Target, Hemerythrin-like domain-containing protein from Burkholderia: MDELAQQGQDDGVARGALSAKIVPLRRREDGQRAERIAHVVDAFARLRGSVVRFIAMLDERCDADEPNSTGAPDAPRFDALLQALAFGAERAEFRRLPELQRCIERVGAAERYRDVIFAHSPPASDTELRDAATMLELLDGELVGLCVAHVLAGRAEHPLPPDAASAPCSGREHSA

Starting minibinder: SKFADILDSNYSDEELYREALKAAAEVAYEYKIGGLSPEIEKKLEELKPFREKVEEKLKDNPELLERWRDSIDWLFN

Predicted complex (target, then binder):
Amino acid sequence: MDELAQQGQDDGVARGALSAKIVPLRRREDGQRAERIAHVVDAFARLRGSVVRFIAMLDERCDADEPNSTGAPDAPRFDALLQALAFGAERAEFRRLPELQRCIERVGAAERYRDVIFAHSPPASDTELRDAATMLELLDGELVGLCVAHVLAGRAEHPLPPDAASAPCSGREHSA
Amino acid sequence: SKFADILDSNYSDEELYREALKAAAEVAYEYKIGGLSPEIEKKLEELKPFREKVEEKLKDNPELLERWRDSIDWLFN
Repeated sequence: MDELAQQGQDDGVARGALSAKIVPLRRREDGQRAERIAHVVDAFARLRGSVVRFIAMLDERCDADEPNSTGAPDAPRFDALLQALAFGAERAEFRRLPELQRCIERVGAAERYRDVIFAHSPPASDTELRDAATMLELLDGELVGLCVAHVLAGRAEHPLPPDAASAPCSGREHSA
Repeated sequence: SKFADILDSNYSDEELYREALKAAAEVAYEYKIGGLSPEIEKKLEELKPFREKVEEKLKDNPELLERWRDSIDWLFN
């Protein structure tokens, strides 16, 4: 008896001789699910990319006769990347190594969060997909935060004076 | 097709990546729940040139290009 269904579908409520407008709702659910799946995959790709970049960053700080190959080019397995990151952090004397090691242990679960996209019987819900993506983003934020703090602490220990010829106080180099 | 619409749109790199990944995820999901049918086979074949065209459009954004490559590979593992 309530026909105040808000104005959201007024076109369909008019008695009008035979409203033939039937809205297929299943197409919206398919689009939303695809968006949730894409979000999970992107969040994992960002996290993996962060691991790869920090392996490379830590390797550069070690320099000298260490092998530069940390397995990055042909190490597709995520657990191997995490082992390389942990090894590189030990060699680079990472300042907050215990915190990074605990972070890496938590990041070890990242593939299980990604794998919710493969669930079937039953498929993962939108909430489960969203929660997985959120967890992957939180892990990435924690990892990035630790690694950035290490870089900044390294600059504080080895402060080099700015180049006098290019004092970057203003940063107005783009004109011309 | 959806792929052609995405490529013809005036998207930023981030928008292109997001829309392309959504379209690929639709195909991957349909394949997972319905298996390999002639219709899905056709979509998978259309996806191959689509992947390359997305890479070409992202060529000046190496971070997004790397994410695109990784993400698309995982969708179809």

All structures and binding outcomes here come from computed models of the complex, not from measurements.

## Round 1

Q: Is there any binding benefit from the binder mutations K32→V and W74→F?

A: No predicted benefit, and no harm, so the starting design remains the parent on which mutations are made. On binder helix 4, F74 keeps tryptophan's contacts with target V41, F44 and R114, trading A45 and R48 for I117. On helix 2, V32 loses lysine's contact with target F118, and the binder shifts. The mutations may each be neutral, or may cancel out.

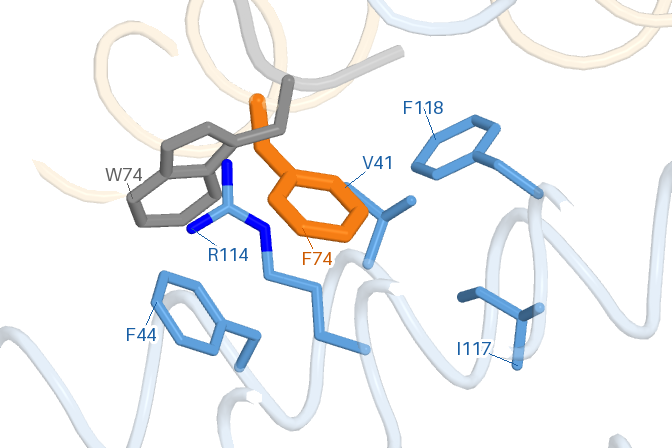
W74→F near target V41, F44, R114 and I117, with the parent overlaid on the new pose, the old side chain gray, the new one orange and target residues blue. Dashes in these pictures mark polar contacts in a single prediction; the discussion ignores those that don't recur across predictions.

## Round 2

Q: Is the variant with K32→L and R67→H worse at binding the target than the parent?

A: Yes, it is predicted to be far worse, with no reliable placement on the target. In the parent, K32 rests against target F118, while R67 on helix 4 forms a salt bridge with target D42 and lies against A45 and R46. Histidine is shorter and mostly uncharged, so losing that bridge is a plausible cause.

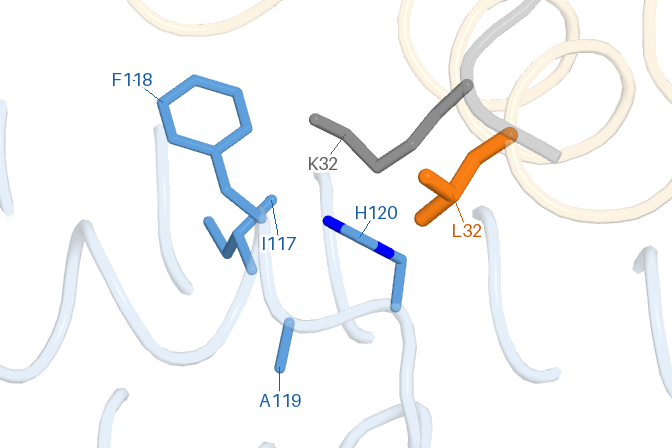
K32→L beside target I117, F118, A119 and H120.

## Round 3

Q: Are L21→Y and L75→M harmful or helpful to the complex?

A: Very harmful in the model, which finds no convincing complex. The parent's L21 on helix 2 sits against target A38 and D42, and its L75 on helix 4 touches target V41. Tyrosine may be too bulky so close to the target helix, though the more flexible methionine could also contribute.

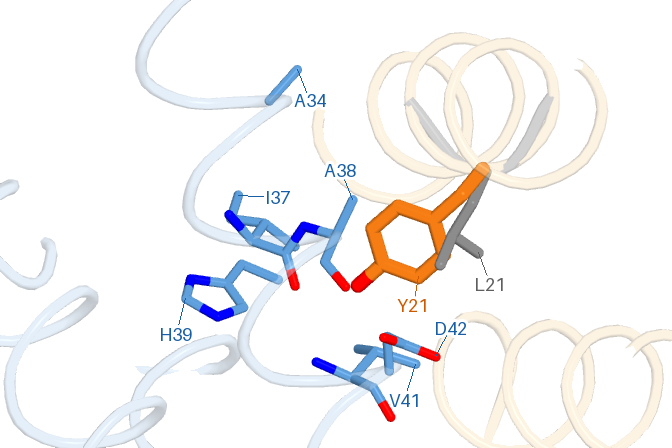
L21→Y overlaid on the parent's pose, near target A38, V41 and D42.

## Round 4

Q: Say we engineer Y17→F and Y29→F into the binder. Gain, loss, or no real change in binding?

A: A large predicted loss, and the binder moves. Both helix 2 rings lose a hydroxyl. F29 still touches target R33 and I37, and F17 still touches target D42, but it cannot donate tyrosine's hydrogen bond to that carboxylate. This missing bond is the likeliest explanation.

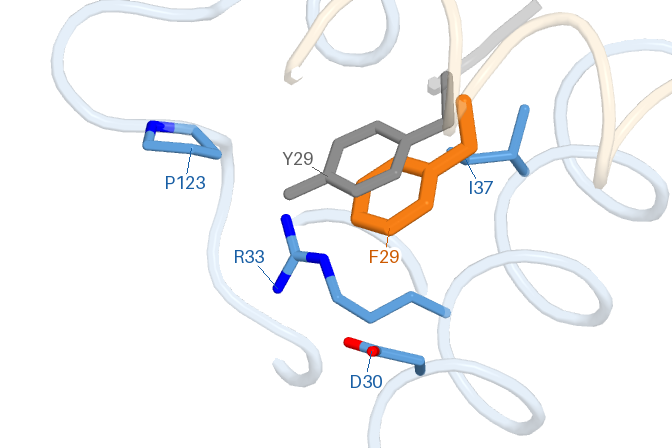
Y29→F among target D30, R33, I37 and P123.

## Round 5

Q: Does binding benefit from K22→L, K32→F and E63→N?

A: No, together they are a predicted liability. On helix 2, L22 adds target A34 to its contact with E35, and F32 reaches beyond target F118 to A119 and H120. On helix 4, however, neutral N63 gives up a salt bridge to target R53. The binder shifts, its W74 exchanging target A45 for Y113. The added packing apparently fails to offset the lost bridge or the displacement.

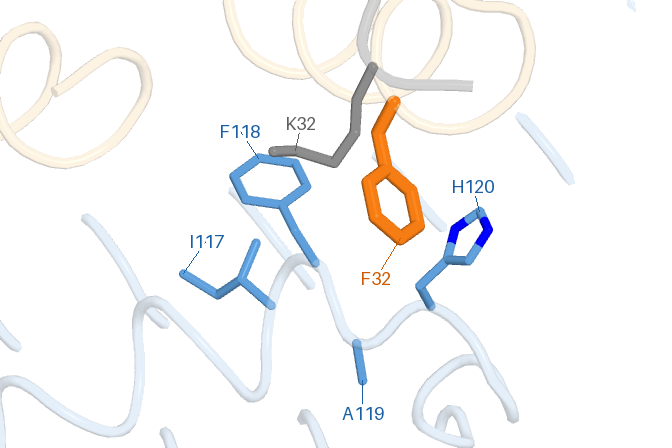
K32→F beside target F118, A119 and H120.

## Round 6

Q: Do Y17→F and S71→L make a worse binder than the parent?

A: Yes, far worse by prediction, with no dependable binding mode. F17 again lacks the hydroxyl that bonds to target D42. The parent's S71 on helix 4 only grazes target V41, D42 and A45, and leucine may overfill that gap. Both variants containing F17 fare badly, which strengthens the case for tyrosine.

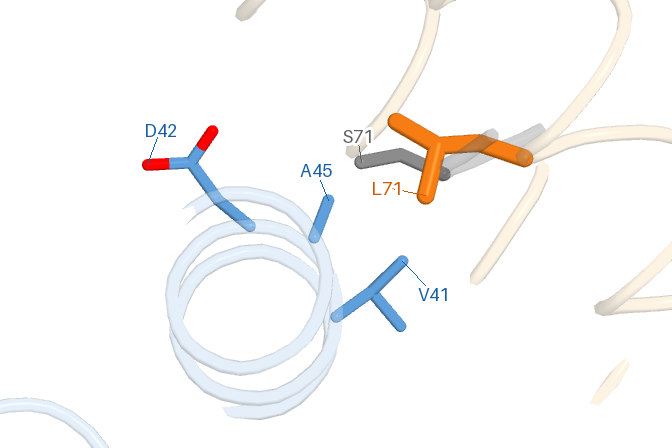
S71→L near target V41, D42 and A45.

## Round 7

Q: Do A25→L and I33→K harm or help the complex?

A: They are predicted to harm it greatly, leaving its arrangement uncertain. Both lie on helix 2, where the parent's A25 nestles against target A34, I37 and A38, and its I33 has no consistent partner. A space that suits a methyl group probably cannot take leucine.

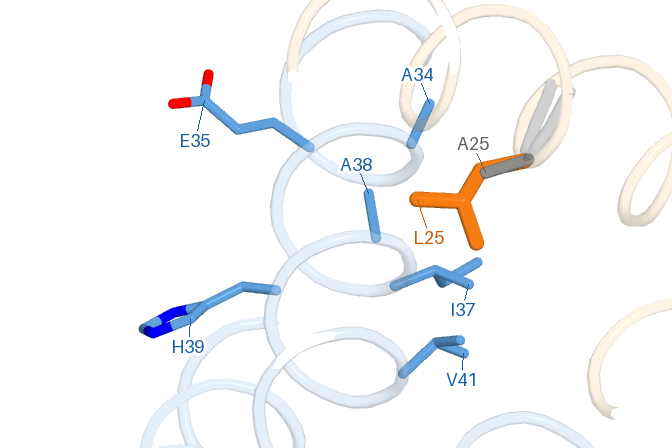
A25→L overlaid on the parent's pose, near target A34, I37 and A38.

## Round 8

Q: Suppose the binder carries K32→M and R67→E. Gain, loss, or no real change?

A: A large computed loss of binding, with no credible docking. Methionine could in principle cover target F118 as lysine does. Glutamate at binder position 67, though, puts a negative charge where arginine pairs with target D42. Repulsion is a likely cause, and nearby target R46 seems unable to compensate.

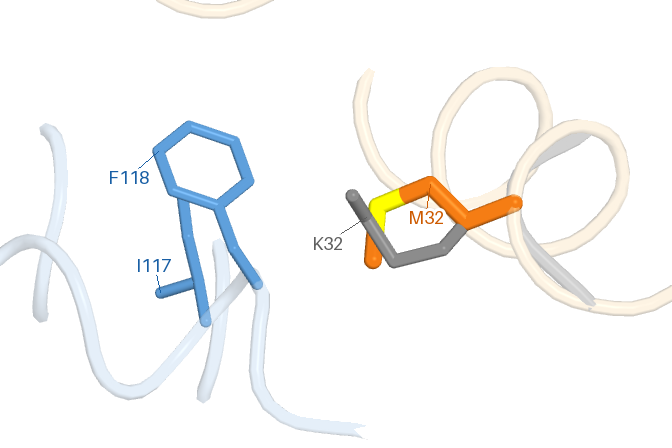
K32→M overlaid on the parent's pose, beside target I117 and F118.

## Round 9

Q: Is there any binding benefit from A25→V, R67→H and S71→Q?

A: None. They are a severe predicted liability, and the binder finds no clear seat. Valine adds bulk facing target I37 and A38, histidine replaces the arginine that bridges to target D42, and glutamine enlarges a side chain near target V41. Any of these could be responsible.

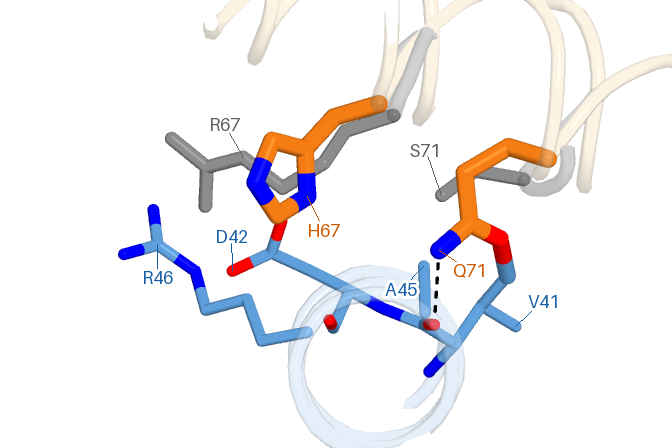
R67→H and S71→Q near target V41, D42, A45 and R46.

## Round 10

Q: Is the variant with E66→Q and W74→M worse at binding than the parent?

A: No, it is predicted to be far better, and it becomes the parent. M74 keeps target V41, F44 and R114 while releasing A45 and R48, and binder A28 now meets target F118. A slimmer hydrophobic side chain may let the helices settle more snugly. Position 66 on helix 4 has no lasting target contact before or after, but removing its charge could matter too.

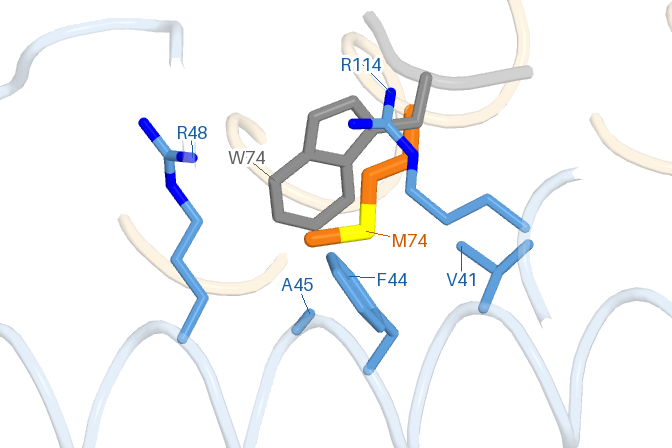
W74→M among target V41, F44, A45, R48 and R114.

## Round 11

Q: Are E26→Y and M74→L harmful or helpful to the complex?

A: Neither. They are modelled as roughly neutral, and the parent stays. Y26 on helix 2 keeps target A34, adds D30 and hydrogen-bonds to R27. L74 retains methionine's partners and adds target A45. Leucine seems an acceptable hydrophobic substitute, but the extra contacts bring no evident advantage.

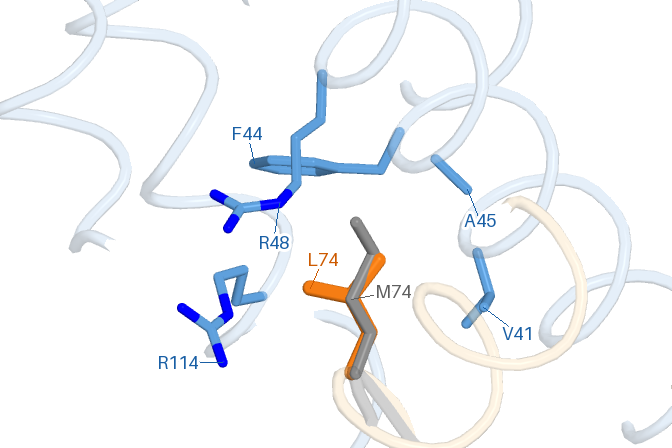
M74→L among target V41, F44, A45 and R114.

## Round 12

Q: Say we introduce A25→I, K32→V and D70→Q. Gain, loss, or no real change in binding?

A: A large predicted loss, without a trustworthy bound structure. Isoleucine may crowd target I37 and A38, and valine may fall short of target F118, as in round 1. On helix 4, neutral glutamine cannot reproduce D70's salt bridge to target R48. These effects cannot be separated.

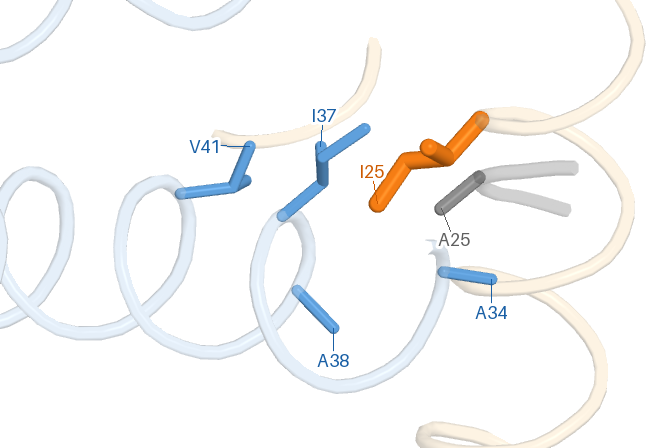
A25→I near target A34, I37, A38 and V41.

## Round 13

Q: Do K22→I and A25→Y offer any binding benefit?

A: None, and the predicted cost is large. I22 leaves target E35 for A34 and I37. Y25 keeps target I37, loses A38, and reaches I117 and F118, hydrogen-bonding to the I117 backbone. The binder is displaced, and its Y17 and L21 stop packing against target D42. The large ring probably gains its contacts at the expense of the original fit.

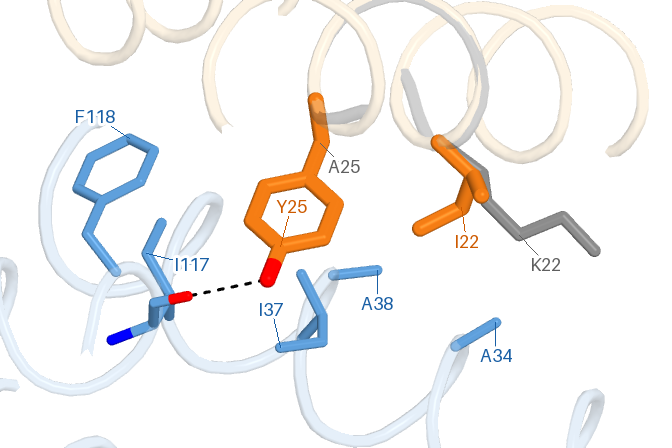
A25→Y and K22→I near target A34, I37, I117 and F118, with the parent overlaid on the new pose.

## Round 14

Q: Is the variant with E26→A, I33→V and M74→F a worse binder than the parent?

A: No, it is predicted to be better, and it takes over as parent. F74 keeps target V41, F44 and R114, adding contact with I117 and a backbone hydrogen bond to R114. Binder D70 also gains target A45. A26 now just brushes target A34, while V33 touches target H120 as isoleucine does in the previous parent. The ring plausibly fills its hydrophobic site well, although no variant isolates it. In round 1, K32→V may mask such a benefit.

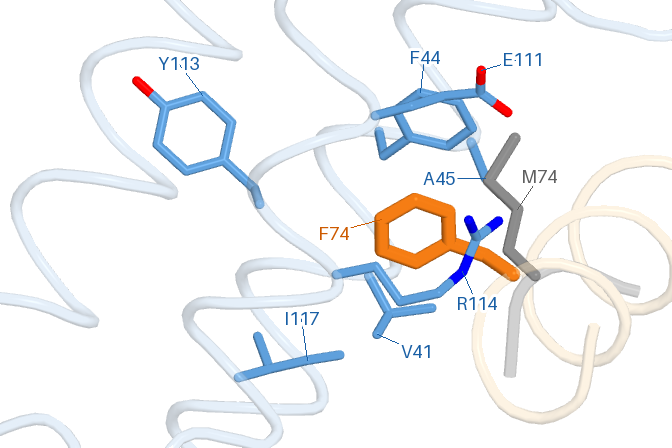
M74→F among target V41, F44, R114 and I117.

## Round 15

Q: Do N10→D, R18→V and L21→A harm or help the complex?

A: They do severe harm in the model, and no well-defined complex emerges. The parent's N10, in a loop, and R18, on helix 2, make no persistent target contact, whereas its L21 covers target A38, V41 and D42. Alanine probably leaves a cavity there, though the other mutations also make the binder more negative.

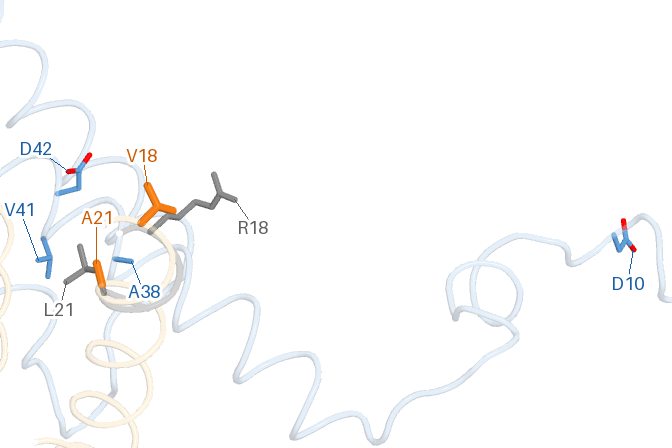
L21→A and R18→V with target D10, A38, V41 and D42.

## Round 16

Q: Suppose we make A28→V and D70→E. Gain, loss, or no real change in binding?

A: A large predicted loss. V28 on helix 2 still meets target F118, and E70 keeps the salt bridge to target R48. However, E70 loses target A45, and binder F74 loses its backbone hydrogen bond to target R114. Extra bulk may disturb a close fit, but these modest changes do not fully explain the drop.

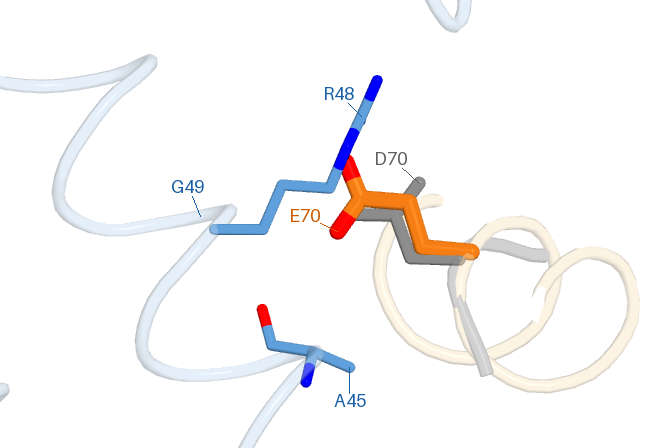
D70→E near target A45, R48 and G49.

## What the target wants

The best design comes from round 14. It carries E26→A, I33→V, E66→Q and W74→F, and is predicted to bind far better than the start.

Final sequence: SKFADILDSNYSDEELYREALKAAAAVAYEYKVGGLSPEIEKKLEELKPFREKVEEKLKDNPELLQRWRDSIDFLFN

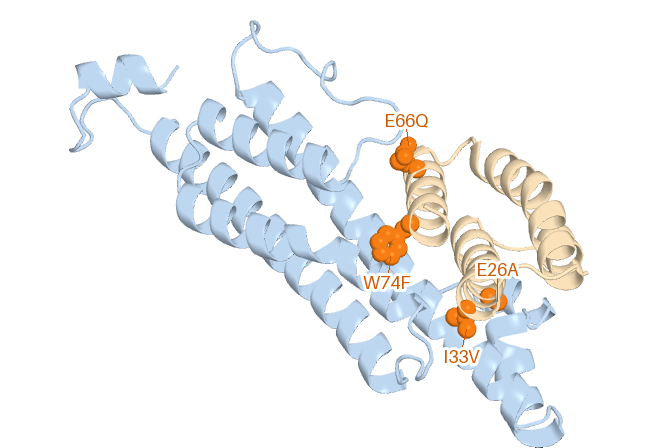
The final complex, with the target pale blue, the binder pale orange and side chains that differ from the start as orange spheres.

The predictions favor hydrophobic packing from binder helices 2 and 4, flanked by specific polar contacts. Since mutations always come in groups, each positional preference is an inference. Binder position 74 suits a hydrophobic side chain smaller than tryptophan, with phenylalanine reaching target V41, F44, R114 and I117 in the best design. Binder L21 and L75 cover target V41, and small alanines at 25 and 28 fit against target I37, A38 and F118. Binder Y29, K32 and V33 extend this surface over target F118 and H120.

Among polar contacts, the models favor giving target D42 both a hydrogen bond from binder Y17 and a positive partner in R67, and pairing target R48 with binder D70. They disfavor enlarging binder A25 or S71, replacing L21 with something much larger or smaller, and removing Y17's hydroxyl or R67's positive charge. Extra contacts that come with a displaced binder bring no predicted gain.